# Reading the interface of an HNH endonuclease minibinder

The starting design is a 94-residue minibinder that sits across helical, strand and loop segments of its target, an HNH endonuclease from Bifidobacterium.

Target: MNAIEAERLRRRIDAKTDKQAGGHWIWTAHADSSGHPVISIGNKPRQARRVAYELAHGTVPAGMVVTAICGVPACVNPGHLEAVTRSQADTRRKASSLSTTGVRGVTWRKDRNCYLVAIRINGRRHRKSGFHTIEEAARYIQTMRNQ

Starting design: GNVSAEEAYETVKRVAKKQDPEIIAKLLSAEKNRFIFRIAYKDMPEEALGNILIKYVEKDKEWEYKLLFDNGSYTPHYEDTFEDAVREAVHDAA

Predicted structure:
Amino acid sequence: MNAIEAERLRRRIDAKTDKQAGGHWIWTAHADSSGHPVISIGNKPRQARRVAYELAHGTVPAGMVVTAICGVPACVNPGHLEAVTRSQADTRRKASSLSTTGVRGVTWRKDRNCYLVAIRINGRRHRKSGFHTIEEAARYIQTMRNQ
Amino acid sequence: GNVSAEEAYETVKRVAKKQDPEIIAKLLSAEKNRFIFRIAYKDMPEEALGNILIKYVEKDKEWEYKLLFDNGSYTPHYEDTFEDAVREAVHDAA
């Protein structure tokens, strides 16, 4: 990857992050079925945390994965990321849990000043934003569950 | 939802320009309330940053959008208006 391509990729990542208190860079774009940040490169899904890490710190060794040491799953700040073995990553995921709006699947989107619904209902993933209150978002979830 | 191909293209062009002046959108396919766009850099218009599908779901009266990849498509997302669906899809793809 040449310097122009790297700078374009950095700008793409920056445009998809919401910088918050505590130094977290919260991913605001697409995520995979497990909720992990995804960026499209060469028309293929790539793990955004790995991309961000490699842009800042260099190539990740084979057999290693990139995880957030801050415990915030959507954080892509390279200063909050580390390359670890899969065994280490599994241990840390089990130990990490951060609170949200108090309603599962409902999060605040600062960049749109609204709530986002992102949950799995009846084996299907539902993601929709534009809700102005937690109650609106919760009603949407209930409506989708009754289908 | 009822959006013509011309309205869809004008909306996507405007949204793409606002997102990043270095990117463009190209309409790849248009059917009634079902559109596919390529998002790319102006100087590399044939190399997709991402391809997006946006379609109206009559049953739920909402717009569905998703990224399209070489090996399939990703999880669909939903918005109430076409413009919001375009805005979010371009945000994901660009």
């Amino acid at each position: 990857m040449n310097a122009i391509e790297a700078e374009r990729l950095r700008r793409r990542i920056d445009a998809k992050t919401d910088k918050q208190a505590g130094g977290h860079w919260i991913w605001t774009a697409h995520a995979d079925s497990s909720g992990h940040p995804v960026i499209s490169i060469g028309n293929k899904p790539r793990q955004a945390r790995r991309v961000a890490y490699e842009l800042a710190h260099g190539t990740v060794p084979a057999g290693m994965v990139v995880t957030a040491i801050c415990g915030v799953p959507a954080c892509v700040n390279p200063g909050h990321l580390e390359a670890v073995t899969r065994s280490q990553a599994d241990t840390r995921r089990k130990a990490s849990s951060l609170s949200t709006t108090g309603v599962r699947g409902v999060t605040w989107r600062k960049d749109r000043n609204c709530y986002l619904v992102a949950i799995r209902i009846n084996g299907r993933r539902h993601r929709k934003s534009g809700f102005h209150t937690i109650e609106e978002a919760a009603r949407y979830i209930q409506t989708m569950r009754n289908q | 939802g009822n959006v013509s191909a011309e309205e869809a293209y004008e909306t996507v062009k405007r949204v793409a320009k606002k997102q990043d002046p270095e990117i463009i959108a190209k309409l790849l396919s248009a059917e009634k309330n079902r559109f596919i766009f390529r998002i790319a850099y102006k100087d590399m218009p044939e190399e997709a940053l991402g391809n997006i599908l946006i379609k109206y779901v009559e049953k739920d009266k909402e717009w569905e959008y998703k990224l399209l990849f070489d090996n399939g498509s990703y999880t669909p997302h939903y918005e109430d208006t076409f413009e919001d669906a375009v805005r979010e899809a371009v945000h994901d793809a660009a």

Every structure and binding effect described here is inferred by computation, not observed in an experiment.

Binder E22 and D43 form salt bridges with target R8, E22 also pairs with target R11, and binder Y41 packs on R8. Binder L49, F69, D70 and Y74 meet the target's stretch from V38 to P45. The binder's C-terminal residues, H91 to A94, hydrogen-bond to target R12, K16, T28 and H30.

Each mutant is built on, and compared with, the best design so far, called the incumbent. All mutations are in the binder, and target residues are marked as such.

## The loops facing the arginines

What happens when mutant 1 combines D20Y and E22P?

Result: It ranks much lower than the starting design, and no reliable pose emerges. Both positions lie in a loop. D20 has no steady contact, but E22 pairs with target R8 and R11. Proline removes that charge and restricts the backbone, a plausible cause, though D20Y may contribute.

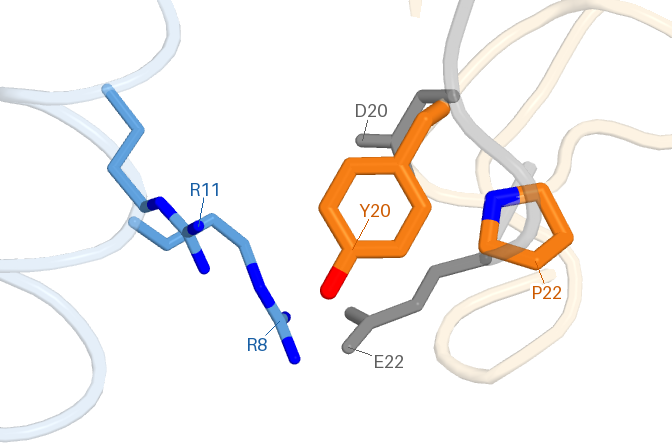
E22P and D20Y near target R8 and R11, with old side chains gray, new ones orange and target residues blue. Only one of the repeated predictions is pictured each time, with dashes for its possible hydrogen bonds; the discussion ignores those that don't recur across predictions.

How does mutant 2 fare with D43N and E79A?

Result: Predicted affinity is lower. Asparagine keeps the shape of loop residue D43 but not its charge, and only grazes target R8. The salt bridges from E22 disappear too, and new contacts with target K110 apparently fail to compensate. Strand position 79 makes no steady contact either way.

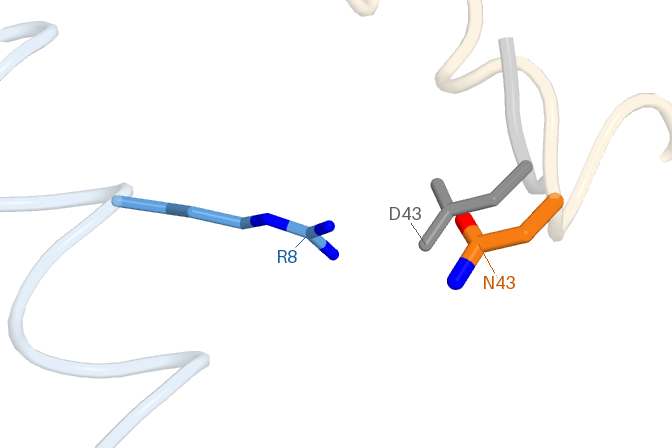
D43N beside target R8.

## The C-terminus and the surrounding loops and strands

Mutant 3 carries L68F and A93I. Where does it rank?

Result: It ranks lower. Loop position 68 still only brushes target N43, and helix position 93 keeps its backbone hydrogen bond to target R12. Despite new contacts elsewhere, packing on target R12, H30 and D32 is lost, suggesting that the larger side chains shift the binder's seating.

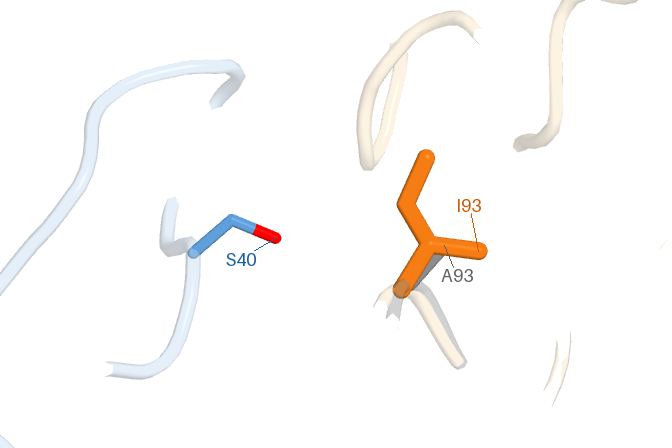
A93I with target S40.

What do Y41N, D70E and A93K do in mutant 4?

Result: Predicted affinity is much lower, and the pose is uncertain. Strand residue Y41 loses the ring that packs on target R8. The loop aspartate that hydrogen-bonds to target N43 grows longer, and position 93 brings a positive charge near target R12. Any of these could be responsible.

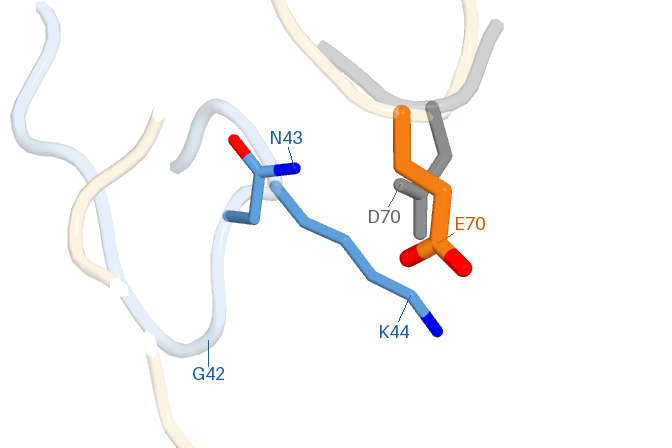
D70E with target G42, N43 and K44.

How does mutant 5, with Y41E and E79T, compare?

Result: This pair ranks far lower, with no dependable placement on the target. Glutamate might seem a natural partner for target R8, but it lacks tyrosine's flat packing surface. Since E79 has no steady contact, the missing ring is the likelier explanation.

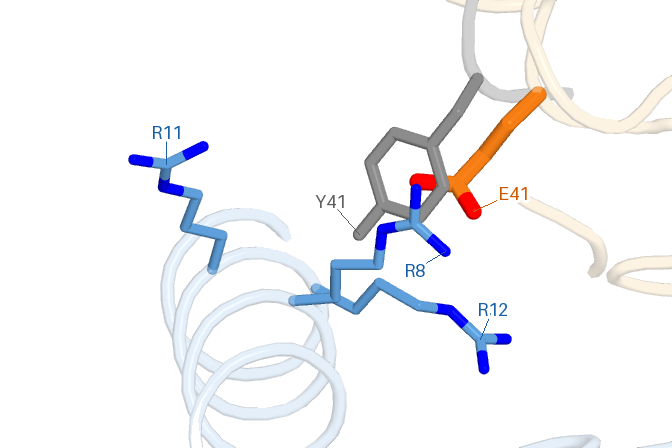
Y41E with target R8, R11 and R12.

What follows from Y78F and A94L in mutant 6?

Result: Its predicted affinity is much lower. Strand position 78 stays out of steady contact. Terminal A94 hydrogen-bonds through its backbone to target R12 and K16, whereas leucine keeps only the R12 bond. Binder D92 picks up K16, but L67 leaves target H30. A larger side chain may displace the chain end.

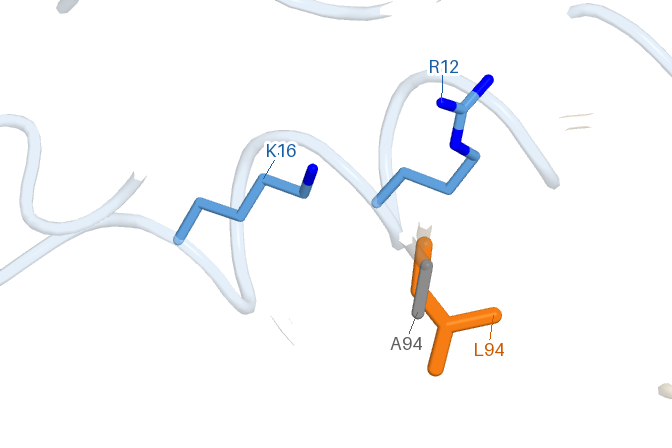
A94L with target R12 and K16.

Mutant 7 pairs D43E with A94W. What is the outcome?

Result: It ranks lower than the incumbent. Glutamate preserves the salt bridge to target R8, and tryptophan adds packing on target R12 and A15. However, position 94 again loses target K16, while binder L49 and A93 lose their contacts with R12. The added surface seems not to repay the disturbance.

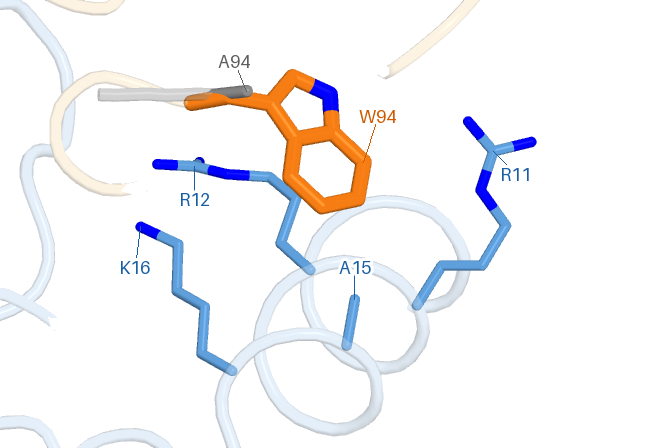
A94W with target R11, R12, A15 and K16.

Where do D43V and D70P leave mutant 8?

Result: Predicted affinity is far lower, and no pose can be trusted. Valine cannot form a salt bridge with target R8. Proline has neither a backbone NH nor a polar side chain to offer target N43. Two polar anchors change together, so their effects cannot be separated.

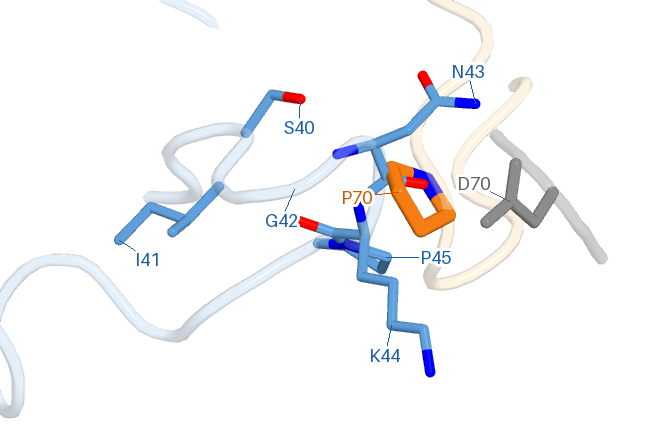
D70P laid onto the earlier design's pose, with target S40 through P45.

## The third strand and its surroundings

What do L49I and N71D bring to mutant 9?

Result: It ranks higher and becomes the incumbent. Strand position 49 keeps its backbone bond to target S40 and trades packing on target R12 for a backbone-to-backbone bond with target N43. Loop residue D71 now packs on target P45. Binder L68 also bonds to N43 and F69 reaches target H30, while Y74 loses packing. Closer backbone pairing may explain the gain.

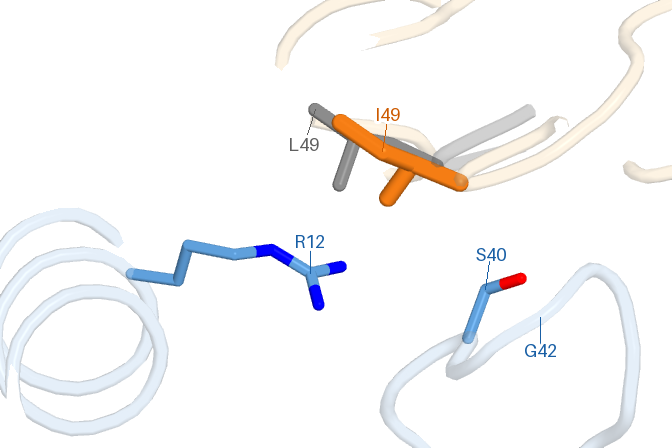
L49I with target R12, S40 and G42.

How does mutant 10 respond to G50A, H77D and E88K?

Result: Predicted affinity is higher, and all three mutations carry forward. Strand position 50 still only skims target S40 and N43. In the incumbent it replaces, strand residue H77 contacts target H30 and R127, and helix residue E88 pairs with target R109 and R112. Neither replacement makes a steady contact, so the contacts do not explain the improvement.

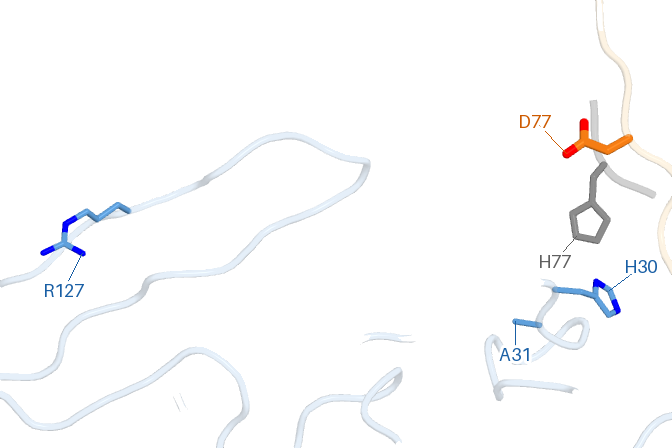
H77D with target H30, A31 and R127.

Mutant 11 adds K55A and D80N. How does it place?

Result: It ranks higher and takes over as incumbent. Neither strand position 55 nor loop position 80 has a steady target contact, before or after. Binder L67 regains target H30 as Y74 leaves it, and D70 shifts its packing from target K44 to N43. Any benefit is presumably indirect.

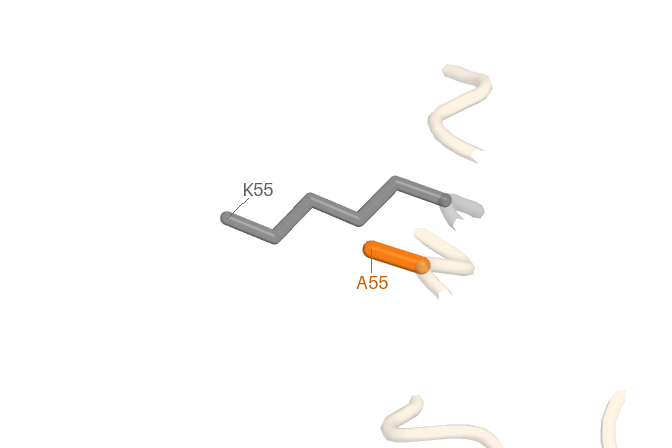
K55A, with no target residue close enough to be drawn.

## Around target N43 and the basic helix

What is the effect of A48F and A94I in mutant 12?

Result: Predicted affinity is much lower. Loop residue F48 packs on target N43, but binder D70 stops doing so, and binder E47 comes near the like-charged target E5. I94 loses the backbone bond to target K16, as leucine and tryptophan do. Both crowding at N43 and a displaced terminus are plausible causes.

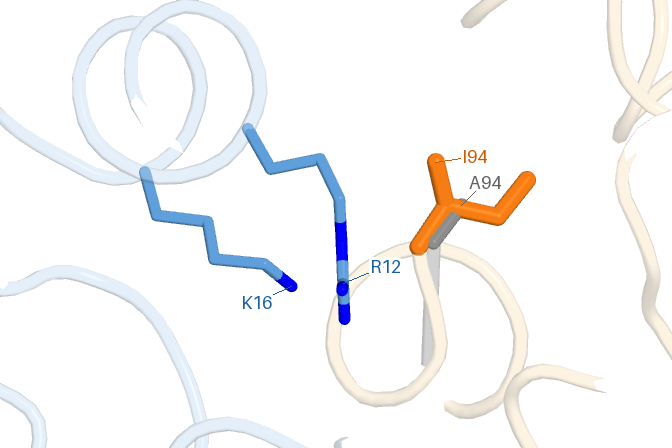
A94I with target R12 and K16.

How does mutant 13 fare with D43Y, N51L and F69I?

Result: It ranks far lower and has no convincing pose. The charge facing target R8 goes, and strand residue N51, which bonds to and packs on target N43, turns nonpolar. Loop residue F69 loses a ring that spans target H30, V38, S40, K44 and P45. No single loss can be blamed.

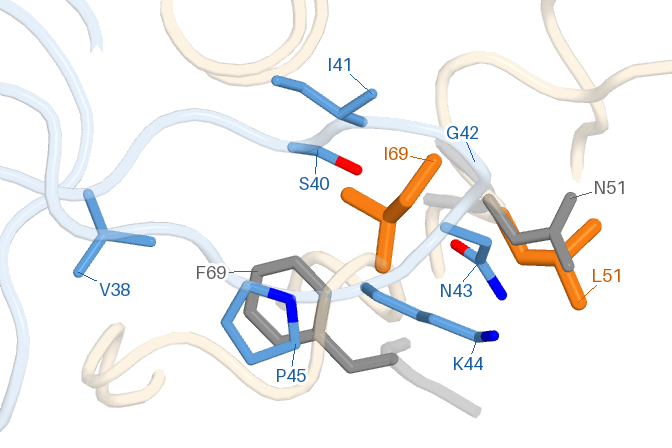
F69I and N51L laid onto the earlier design's pose, with target V38 and S40 through P45.

What happens to mutant 14, bearing Y41L, L68H and A93I?

Result: Its predicted affinity is far lower, with the pose unresolved. Binder L68 and A93 use backbone bonds to target N43 and R12, which new side chains could disturb indirectly. Leucine keeps position 41 hydrophobic but not aromatic. With the asparagine and glutamate mutants, this suggests that target R8 prefers a ring, though none isolates the change.

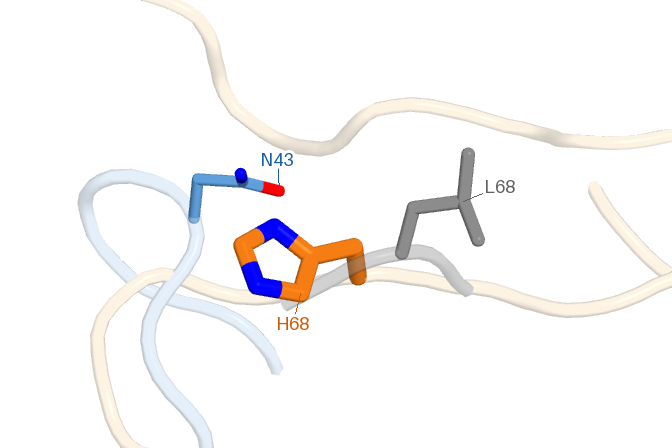
L68H laid onto the earlier design's pose, with target N43.

## The central loops and strand, and the arginine patch

Where does mutant 15 rank with L68N and T75V?

Result: It ranks about level with the incumbent, which stays. N68 retains the bond to target N43, as a backbone contact can. Loop residue V75 packs on target H30, D32 and S33, where threonine makes only glancing contact. Binder F69 leaves H30 and D70 loses its backbone pairing with N43, so gains and losses may cancel.

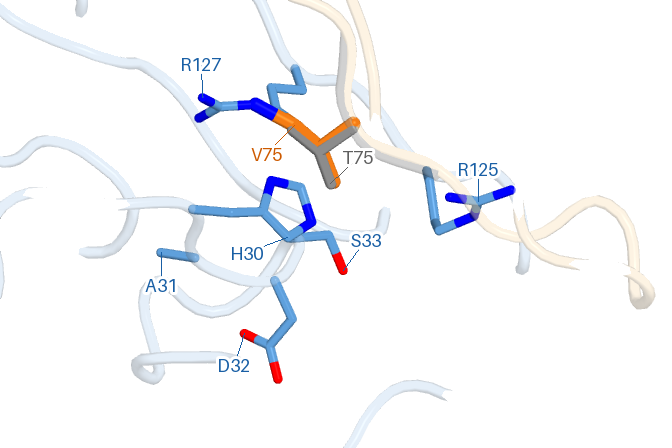
T75V with target H30 through S33, R125 and R127, the old binder laid onto the new pose.

What do I49V and N51D change in mutant 16?

Result: Predicted affinity is essentially unchanged, and neither is kept. Valine preserves the backbone bonds to target S40 and N43 and adds one to target G42. D51 gains a hydrogen bond to N43, while binder L68 and D70 each lose one, and D70 pairs with target K44. The polar network appears to rearrange without net benefit.

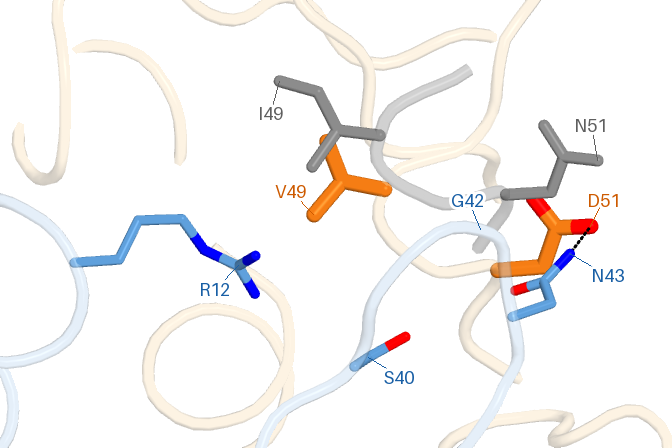
I49V and N51D with target R12, S40, G42 and N43.

Mutant 17 combines I49L, Y56F and S73T. How does it compare?

Result: It ranks much the same, so the incumbent remains. L49 packs on target R12 again and keeps the backbone bonds to target S40 and N43. Strand position 56 has no steady contact, and loop position 73 still grazes target P45. Isoleucine therefore seems dispensable, which cautions against crediting it alone for mutant 9.

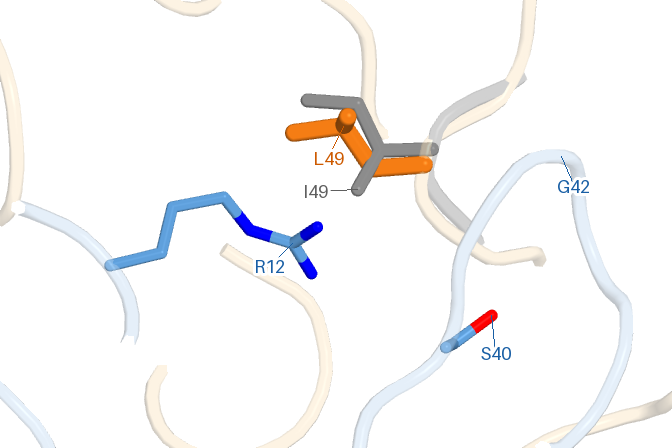
I49L with target R12, S40 and G42.

What comes of E22K and A93I in mutant 18?

Result: Predicted affinity is much lower, and no reliable pose is found. Lysine puts a positive charge where glutamate pairs with target R8 and R11, inviting repulsion. A93I may share the blame, since every mutant carrying it ranks lower.

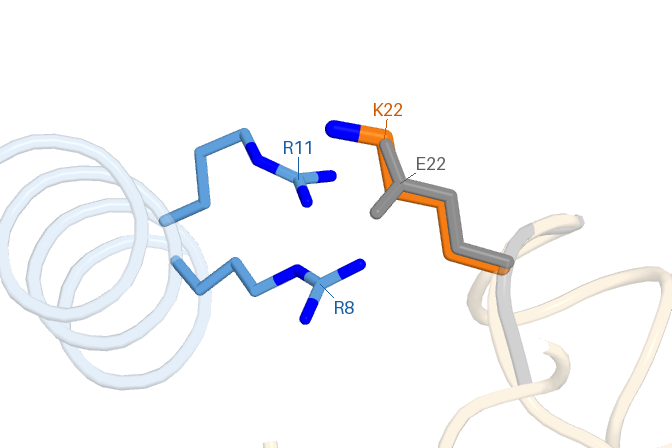
E22K laid onto the earlier design's pose, with target R8 and R11.

## What this target wants from a binder

The best design overall is mutant 11, carrying L49I, G50A, K55A, N71D, H77D, D80N and E88K. It ranks far higher than the start, and its interface is predicted with confidence.

Final design: GNVSAEEAYETVKRVAKKQDPEIIAKLLSAEKNRFIFRIAYKDMPEEAIANILIAYVEKDKEWEYKLLFDDGSYTPDYENTFEDAVRKAVHDAA

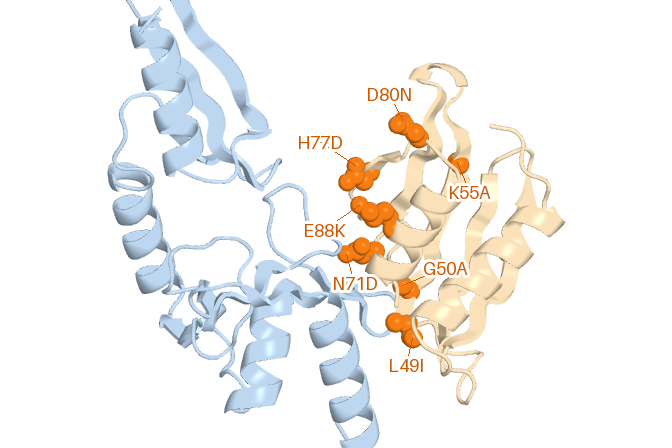
The final complex, with the target pale blue, the binder pale orange and side chains that differ from the start as orange spheres.

Because the mutations come in groups, preferences at single positions remain inferences. At target R8 and R11, the predictions favor acidic binder residues E22 and D43, with aromatic Y41 against R8.

Along target S40 to P45, they favor backbone hydrogen bonds from binder positions 49, 51, 68 and 70. Isoleucine, leucine or valine suits position 49, and asparagine or aspartate suits 51, while 68 accepts leucine or asparagine. The best design keeps aspartate at 70, the broad ring of F69, and L67 against target H30.

At the C-terminus, the predictions favor keeping H91 and D92 against target K16 and T28 to H30, followed by small alanines whose backbone reaches target R12 and K16. They disfavor bulk at binder positions 93 and 94, loss of the ring at 41, proline at 22 or 70, and removal or reversal of the negative charges facing target R8 and R11.